Substitutions in a nanobody directed at TnpV

The target is the TnpV protein of Collinsella intestinalis, possibly a single domain of it: MAKFVTSRPFSGVRQIKFEQLLETNPEWVAQVSERELEDYLYALEKRYQDRCHQLVEENWEKVLAADPTVQGTATAITVGETISARAREIAMSELLEA

The starting nanobody (VHH), numbered sequentially along its chain, is: QVQLVESGGGSVQAGGSLRLSCAASGVISSLLGMGWFRQAPGKQREFVAAILLRSGTTYYADSVKGRFTITRDNAKNTMYLQMDSLKPEDTAVYYCNAIRGRIDARAALYWGQGTQVTVSS

Here is the predicted structure of the unmutated complex.
């Protein structure tokens, strides 16, 4: 019980993964220290962020290769939000499978 | 939250060279790409060159390819446009721009104030 309530709540993807671990592997969560859990979740968050950056870069390369003028237009904002949303989706799916 | 400051513009004879600089400051860790656009009087702003900041991949308009080179100094957070073999048709105000699109920030588009380049015959 107390093991599943940390001294500070996690946020963002760390909280999402923590909640999944409580469902899927509660014995492991009960066995590790709070520091070990934090370190593990921060390492996974780092992987998630790096994966998002990679996906965003790859998709922007495709966009700019097709039409580099997009970088200077308001369309860049909409394209950027779409690319970022898709990157978060893919990277989140991968995070939850780890 | 990102400021872009251009410098290096001026007047030069046709066939000459200039190097433009664009210094980025503020919350720059989320910048994805930077580029140069230019606008001559009475014309629409047109693309000149761009660089993706992580990969270093570059893009050029056909009209400047082979004459202009975009580079970046990571240590100084500064982008450069080396302009060689300048022609009167290159006369314009040159604008630096940047796009923020890394995952930890909303997409945004930033512009500098512009720097004048004048190429005389």

All structures and binding effects described here are computed and would need confirmation by experiment.

Binding is evaluated for G35M+L52Y+S55G, which is predicted to hurt it severely relative to the starting design, the initial reference. Originally, binder L52 rests against target E61 and L64, while G35 grazes target Q71 and S55 grazes target E57 and E61. The candidate cannot be placed reliably on the target, and no single substitution can be blamed.

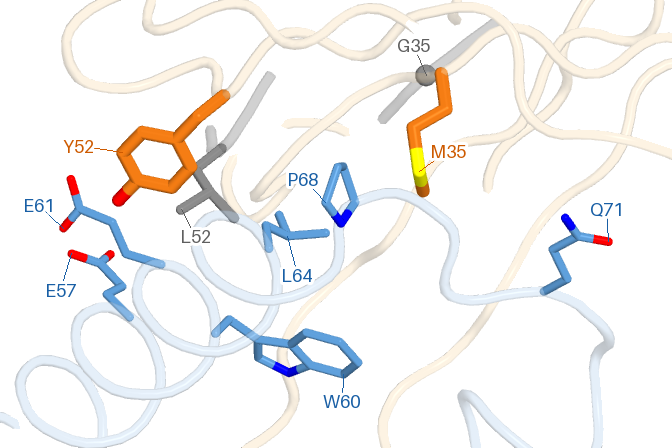
Binder L52Y+G35M near target E61, L64 and Q71, with old side chains in gray, new ones in orange and target residues in blue. Dashes in these pictures mark polar contacts in a single prediction; a bond that most other predictions lack is treated as absent in the text.

Predicted binding under G33Y is greatly impaired. The CDR1 glycine lies just within reach of target Q71, and tyrosine leaves no dependable model of the complex. The site probably lacks room for a ring.

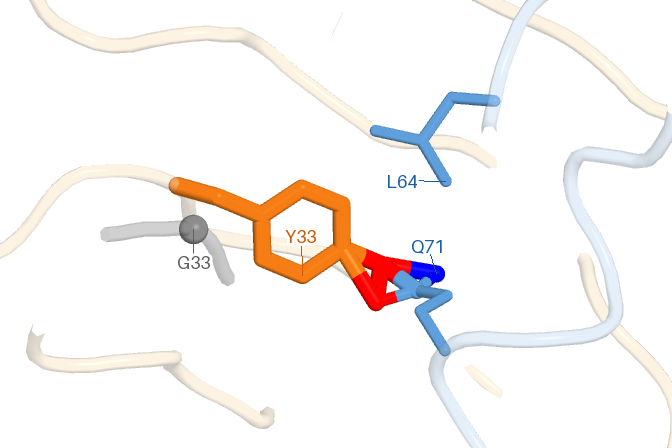
Binder G33Y with target L64 and Q71.

The computed effect of I103V in CDR3 is neutral, so the reference is kept. Valine retains the packing against target C52 and R88 and adds a backbone hydrogen bond to R88. The shorter branched side chain appears sufficient here.

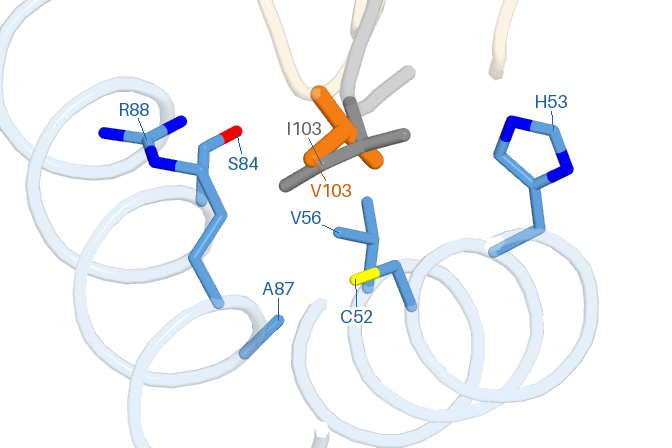
Binder I103V with target C52, H53 and R88.

With G33A, modelled binding holds steady and the reference is unchanged. Alanine keeps the marginal contact with target Q71 and also brushes target L64. A methyl group seems to fit but to bury too little surface to matter.

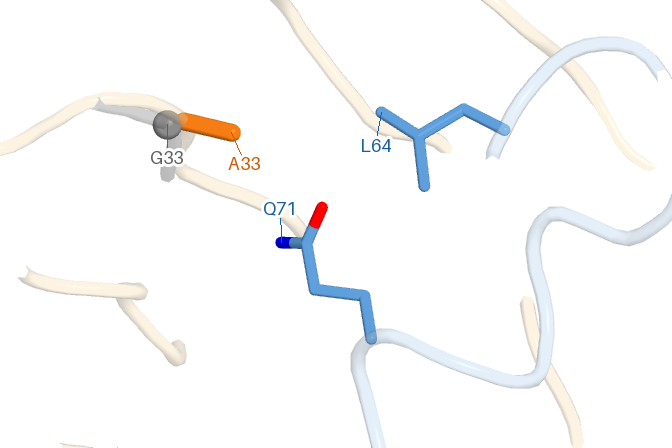
Binder G33A with target L64 and Q71.

R106H in CDR3 produces predicted binding equivalent to the reference and is not adopted. A salt bridge to target E81 gives way to a hydrogen bond and packing with the same residue, suggesting that the charge pair is replaceable.

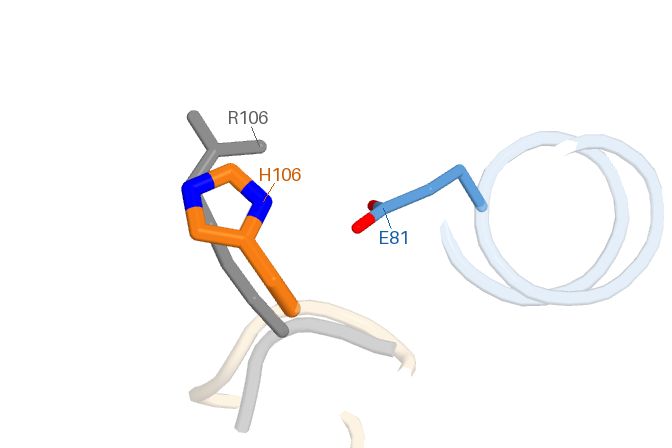
Binder R106H with target E81.

Evaluation of G101F predicts that it helps binding, and this candidate becomes the reference. The CDR3 glycine makes a backbone hydrogen bond to target S84, whereas phenylalanine lies against target V56. Covering this nonpolar helix residue plausibly outweighs the lost bond.

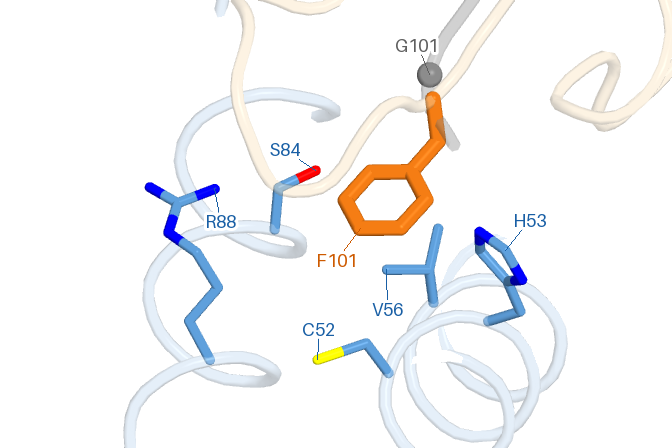
Binder G101F with target H53, V56 and S84.

Computed binding under A107W is greatly improved, and the substitution joins G101F in the reference. Alanine at this CDR3 position meets only target G80 and E81. Tryptophan also reaches target V56, W60, I77 and S84, hydrogen bonds to S84 and the G80 backbone, and makes a backbone hydrogen bond with E81. Because target G80 has no side chain, it probably leaves a hollow that the large indole can fill. The gain comes despite binder I103, R106 and L109 losing their packing with target R88, E81 and I77, respectively.

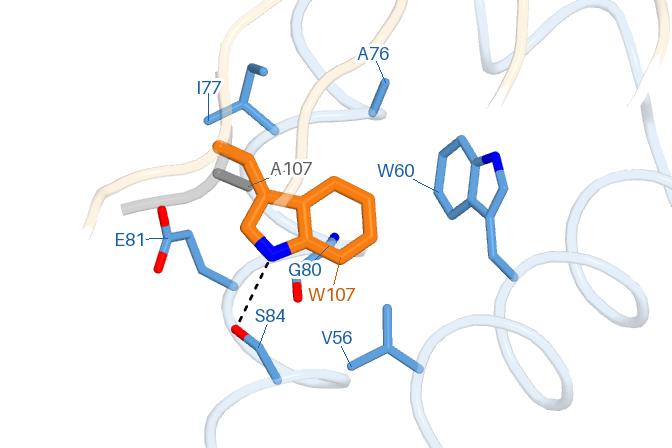
Binder A107W with target V56, W60, I77, G80, E81 and S84.

The predicted effect of I103F is unfavorable. Both side chains contact target Q49, C52 and H53, and binder R106 gains packing with target E81, so the contacts do not explain the decline. Given the earlier tolerance of valine, the site may prefer a compact aliphatic group.

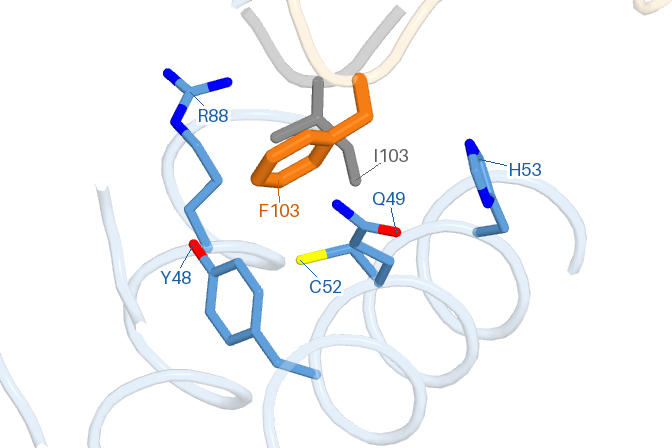
Binder I103F with target Q49, C52 and H53.

With I99R in CDR3, modelled binding weakens. Arginine stays against target W60 and Q71 but exchanges contact with A76 for hydrogen bonds to the target backbone at V70, Q71 and T73. Binder G33 and A50 gain contacts with target Q71, as does binder T57 with E61, while binder W107 loses packing with target S84. Burying a charge in a partly nonpolar site may cost more than the new bonds return.

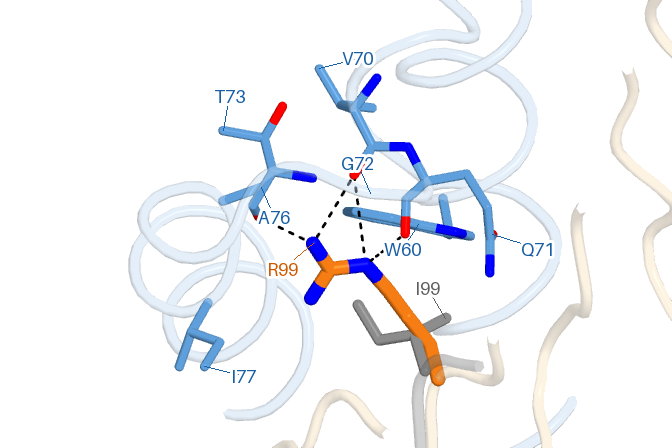
Binder I99R with target W60, V70, Q71, T73 and A76.

G35Y in CDR1 produces much looser predicted binding than the reference. Glycine scarcely reaches target Q71, whereas tyrosine hydrogen bonds to it and presses against both Q71 and L64. Binder S55 and L109 also gain contacts, but binder N97 loses its hydrogen bond to the target Q71 backbone. The added bulk probably disturbs the fit around that glutamine.

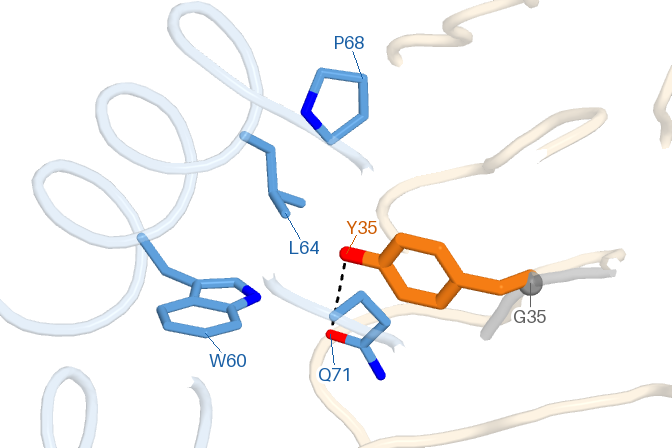
Binder G35Y with target L64 and Q71.

Binding is evaluated for I99F+F101L+A108G, which is expected to hurt it substantially. Binder F99 adds contact with target I77, L101 keeps target H53 and V56 but loses S84, and position 108 remains peripheral. Among other shifts, binder W107 loses its backbone hydrogen bond to target E81. CDR3 may sit less well, although the individual effects cannot be separated.

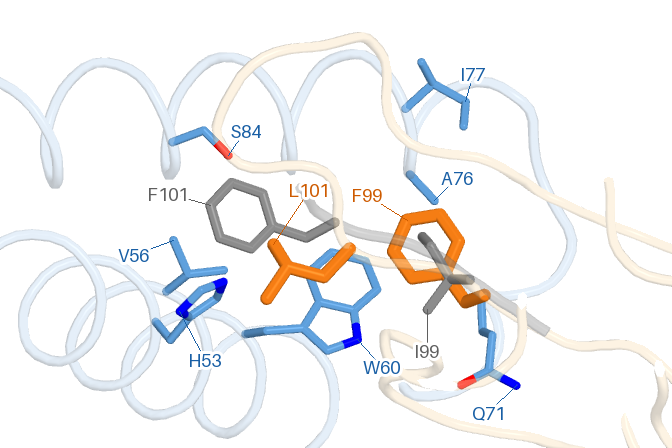
Binder I99F+F101L with target H53, V56, W60, I77 and S84.

Predicted binding under L32F+R106N+L109V is strongly impaired. Binder position 32 extends its contact from target W60 to V56 and E57, N106 sits more firmly against target E81, and position 109 moves from target Q71 to I77. Meanwhile, binder Y59, I99 and W107 lose packing with target P68, A76 and I77, respectively. The local gains may come at the expense of the wider interface.

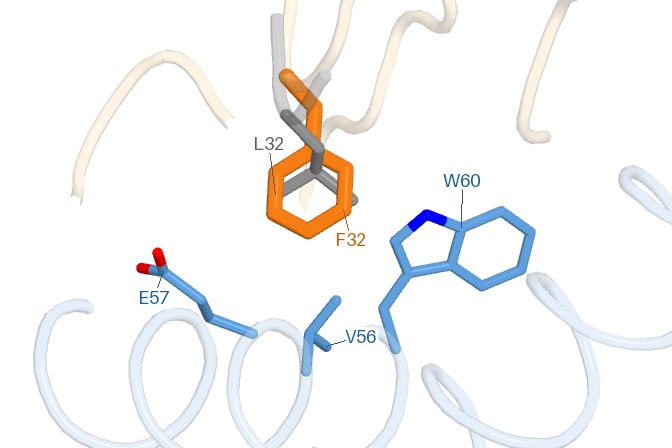
Binder L32F with target V56, E57 and W60.

The modelled effect of G33S is neutral, leaving the reference in place. In place of glycine's faint contact, serine hydrogen bonds to target W60 and Q71 and adds a backbone bond with Q71. Binder I103 regains target R88, but I99 loses packing with target Q71 and A76, and F101 with target S84. These gains and losses may cancel.

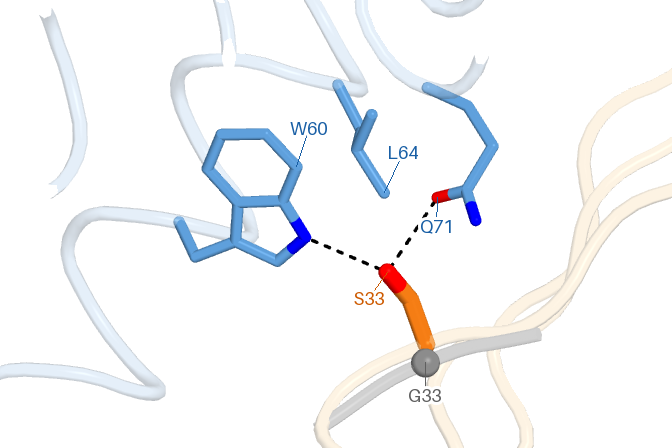
Binder G33S with target W60, L64 and Q71.

With Y59W+I99K+L109I, computed binding weakens sharply. Binder position 59 keeps target L64, A65 and P68 but trades a hydrogen bond to the E61 backbone for packing. Binder K99 loses target A76 while hydrogen bonding to Q71, and position 109 shifts from target Q71 to I77. As with I99R, binder W107 loses packing with target S84. A charge at position 99 is again a possible cause, though it is not isolated here.

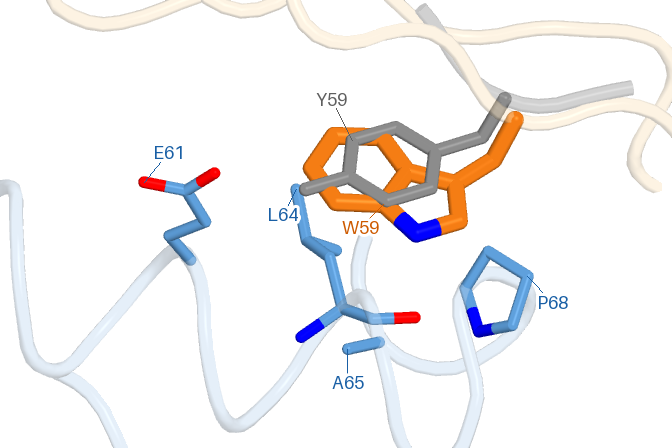
Binder Y59W with target E61, L64, A65 and P68.

I28V produces predicted binding equivalent to the reference and is not retained. Neither side chain at this CDR1 position makes a lasting contact with the target, which probably accounts for the result.

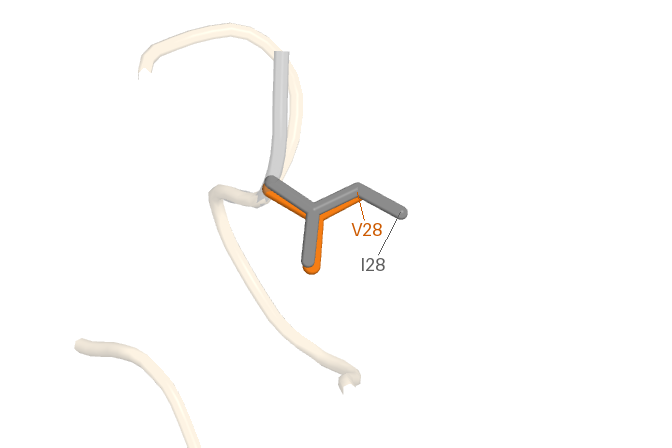
Binder I28V, with no target residue near enough to be drawn.

Evaluation of L32N+R54G+L109I predicts that it hurts binding. Binder N32 largely withdraws from target W60, G54 gives up the salt bridge and packing with target E57, and I109 again turns from target Q71 to I77. Binder I99, F101 and W107 also lose some packing. Uncovering W60 and removing the charge pair are both plausible costs.

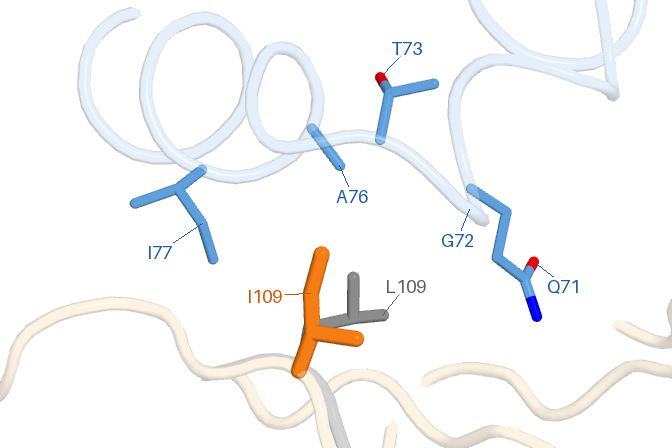
Binder L109I with target Q71 and I77.

Modelled binding under G33S+L52I+L109I is improved, and all three substitutions enter the reference. Binder S33 adds hydrogen bonds to target W60 and Q71, I52 preserves leucine's contacts with target E61 and L64, and I109 moves from target Q71 to the nonpolar I77. Binder S55 gains a hydrogen bond to target E61 and N97 gains packing with target Q71, while I99 loses target A76. G33S alone is neutral and L109I also occurs in poorer candidates, so the benefit may arise from L52I or from the combination.

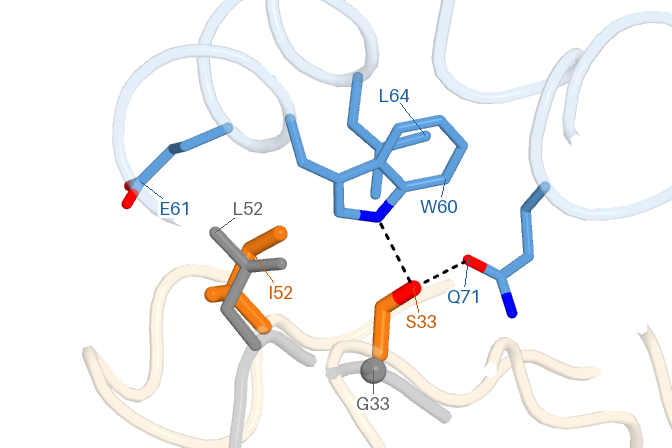
Binder L52I+G33S with target W60, E61, L64 and Q71.

The computed effect of S55T in CDR2 is neutral, and serine stays. Threonine loses the hydrogen bond to target E61 and only skims that residue, suggesting that this bond contributes little.

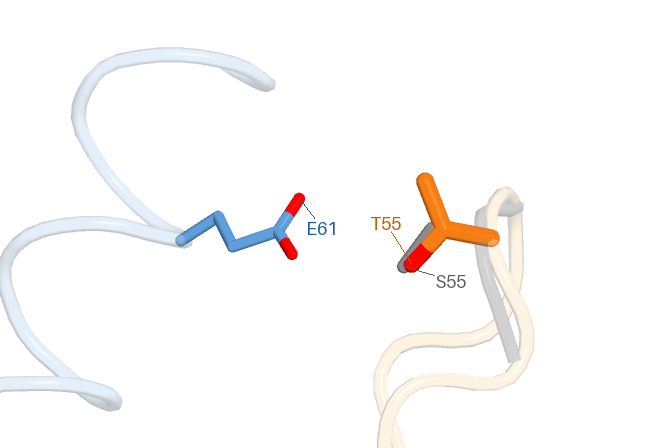
Binder S55T with target E61.

With N97F in CDR3, predicted binding weakens. Asparagine hydrogen bonds to both the side chain and backbone of target Q71, whereas phenylalanine can only pack against it. Binder S33 also loses its backbone bond to Q71 and S55 its bond to target E61, although F37 gains target T69. The glutamine appears to need a polar partner here.

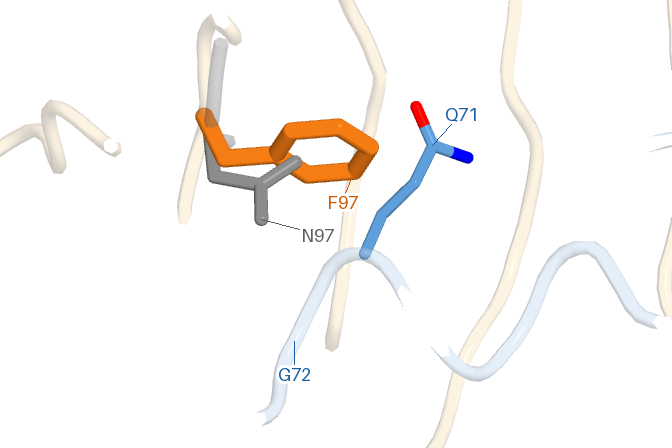
Binder N97F with target Q71 and G72.

The best design overall carries G33S+L52I+G101F+A107W+L109I. Its interface is modelled with confidence, and it is predicted to bind far better than the starting nanobody. Its sequence is: QVQLVESGGGSVQAGGSLRLSCAASGVISSLLSMGWFRQAPGKQREFVAAIILRSGTTYYADSVKGRFTITRDNAKNTMYLQMDSLKPEDTAVYYCNAIRFRIDARWAIYWGQGTQVTVSS

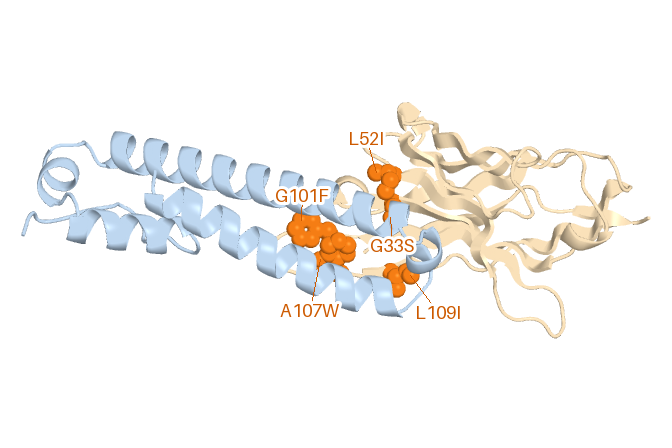
The whole final complex, with the target in pale blue, the binder in pale orange and side chains that differ from the start as orange spheres.

The predictions chiefly favor aromatic CDR3 side chains against the target's helices: tryptophan at binder 107 over target G80, V56 and W60, and phenylalanine at binder 101 beside target H53 and V56. Aliphatic residues suit binder 99, against target W60 and Q71, and binder 103, against target Q49 and C52. Around target Q71, they favor hydrogen bonding from binder N97 and small residues nearby, with serine accepted at 33 and glycine kept at 35.

Binder I52 and I109, on target L64 and I77, are supported only in combination with S33. The case for keeping binder L32 on target W60, R54 paired with target E57, and Y59 along target L64, A65 and P68 likewise rests on combined substitutions. Framework residues F37, F47 and W111 cover the target from P68 to G72 but are untested. The predictions disfavor bulk at binder 33 and 35, a phenyl ring at 97 or 103, and positive charge at 99, even where such changes add contacts.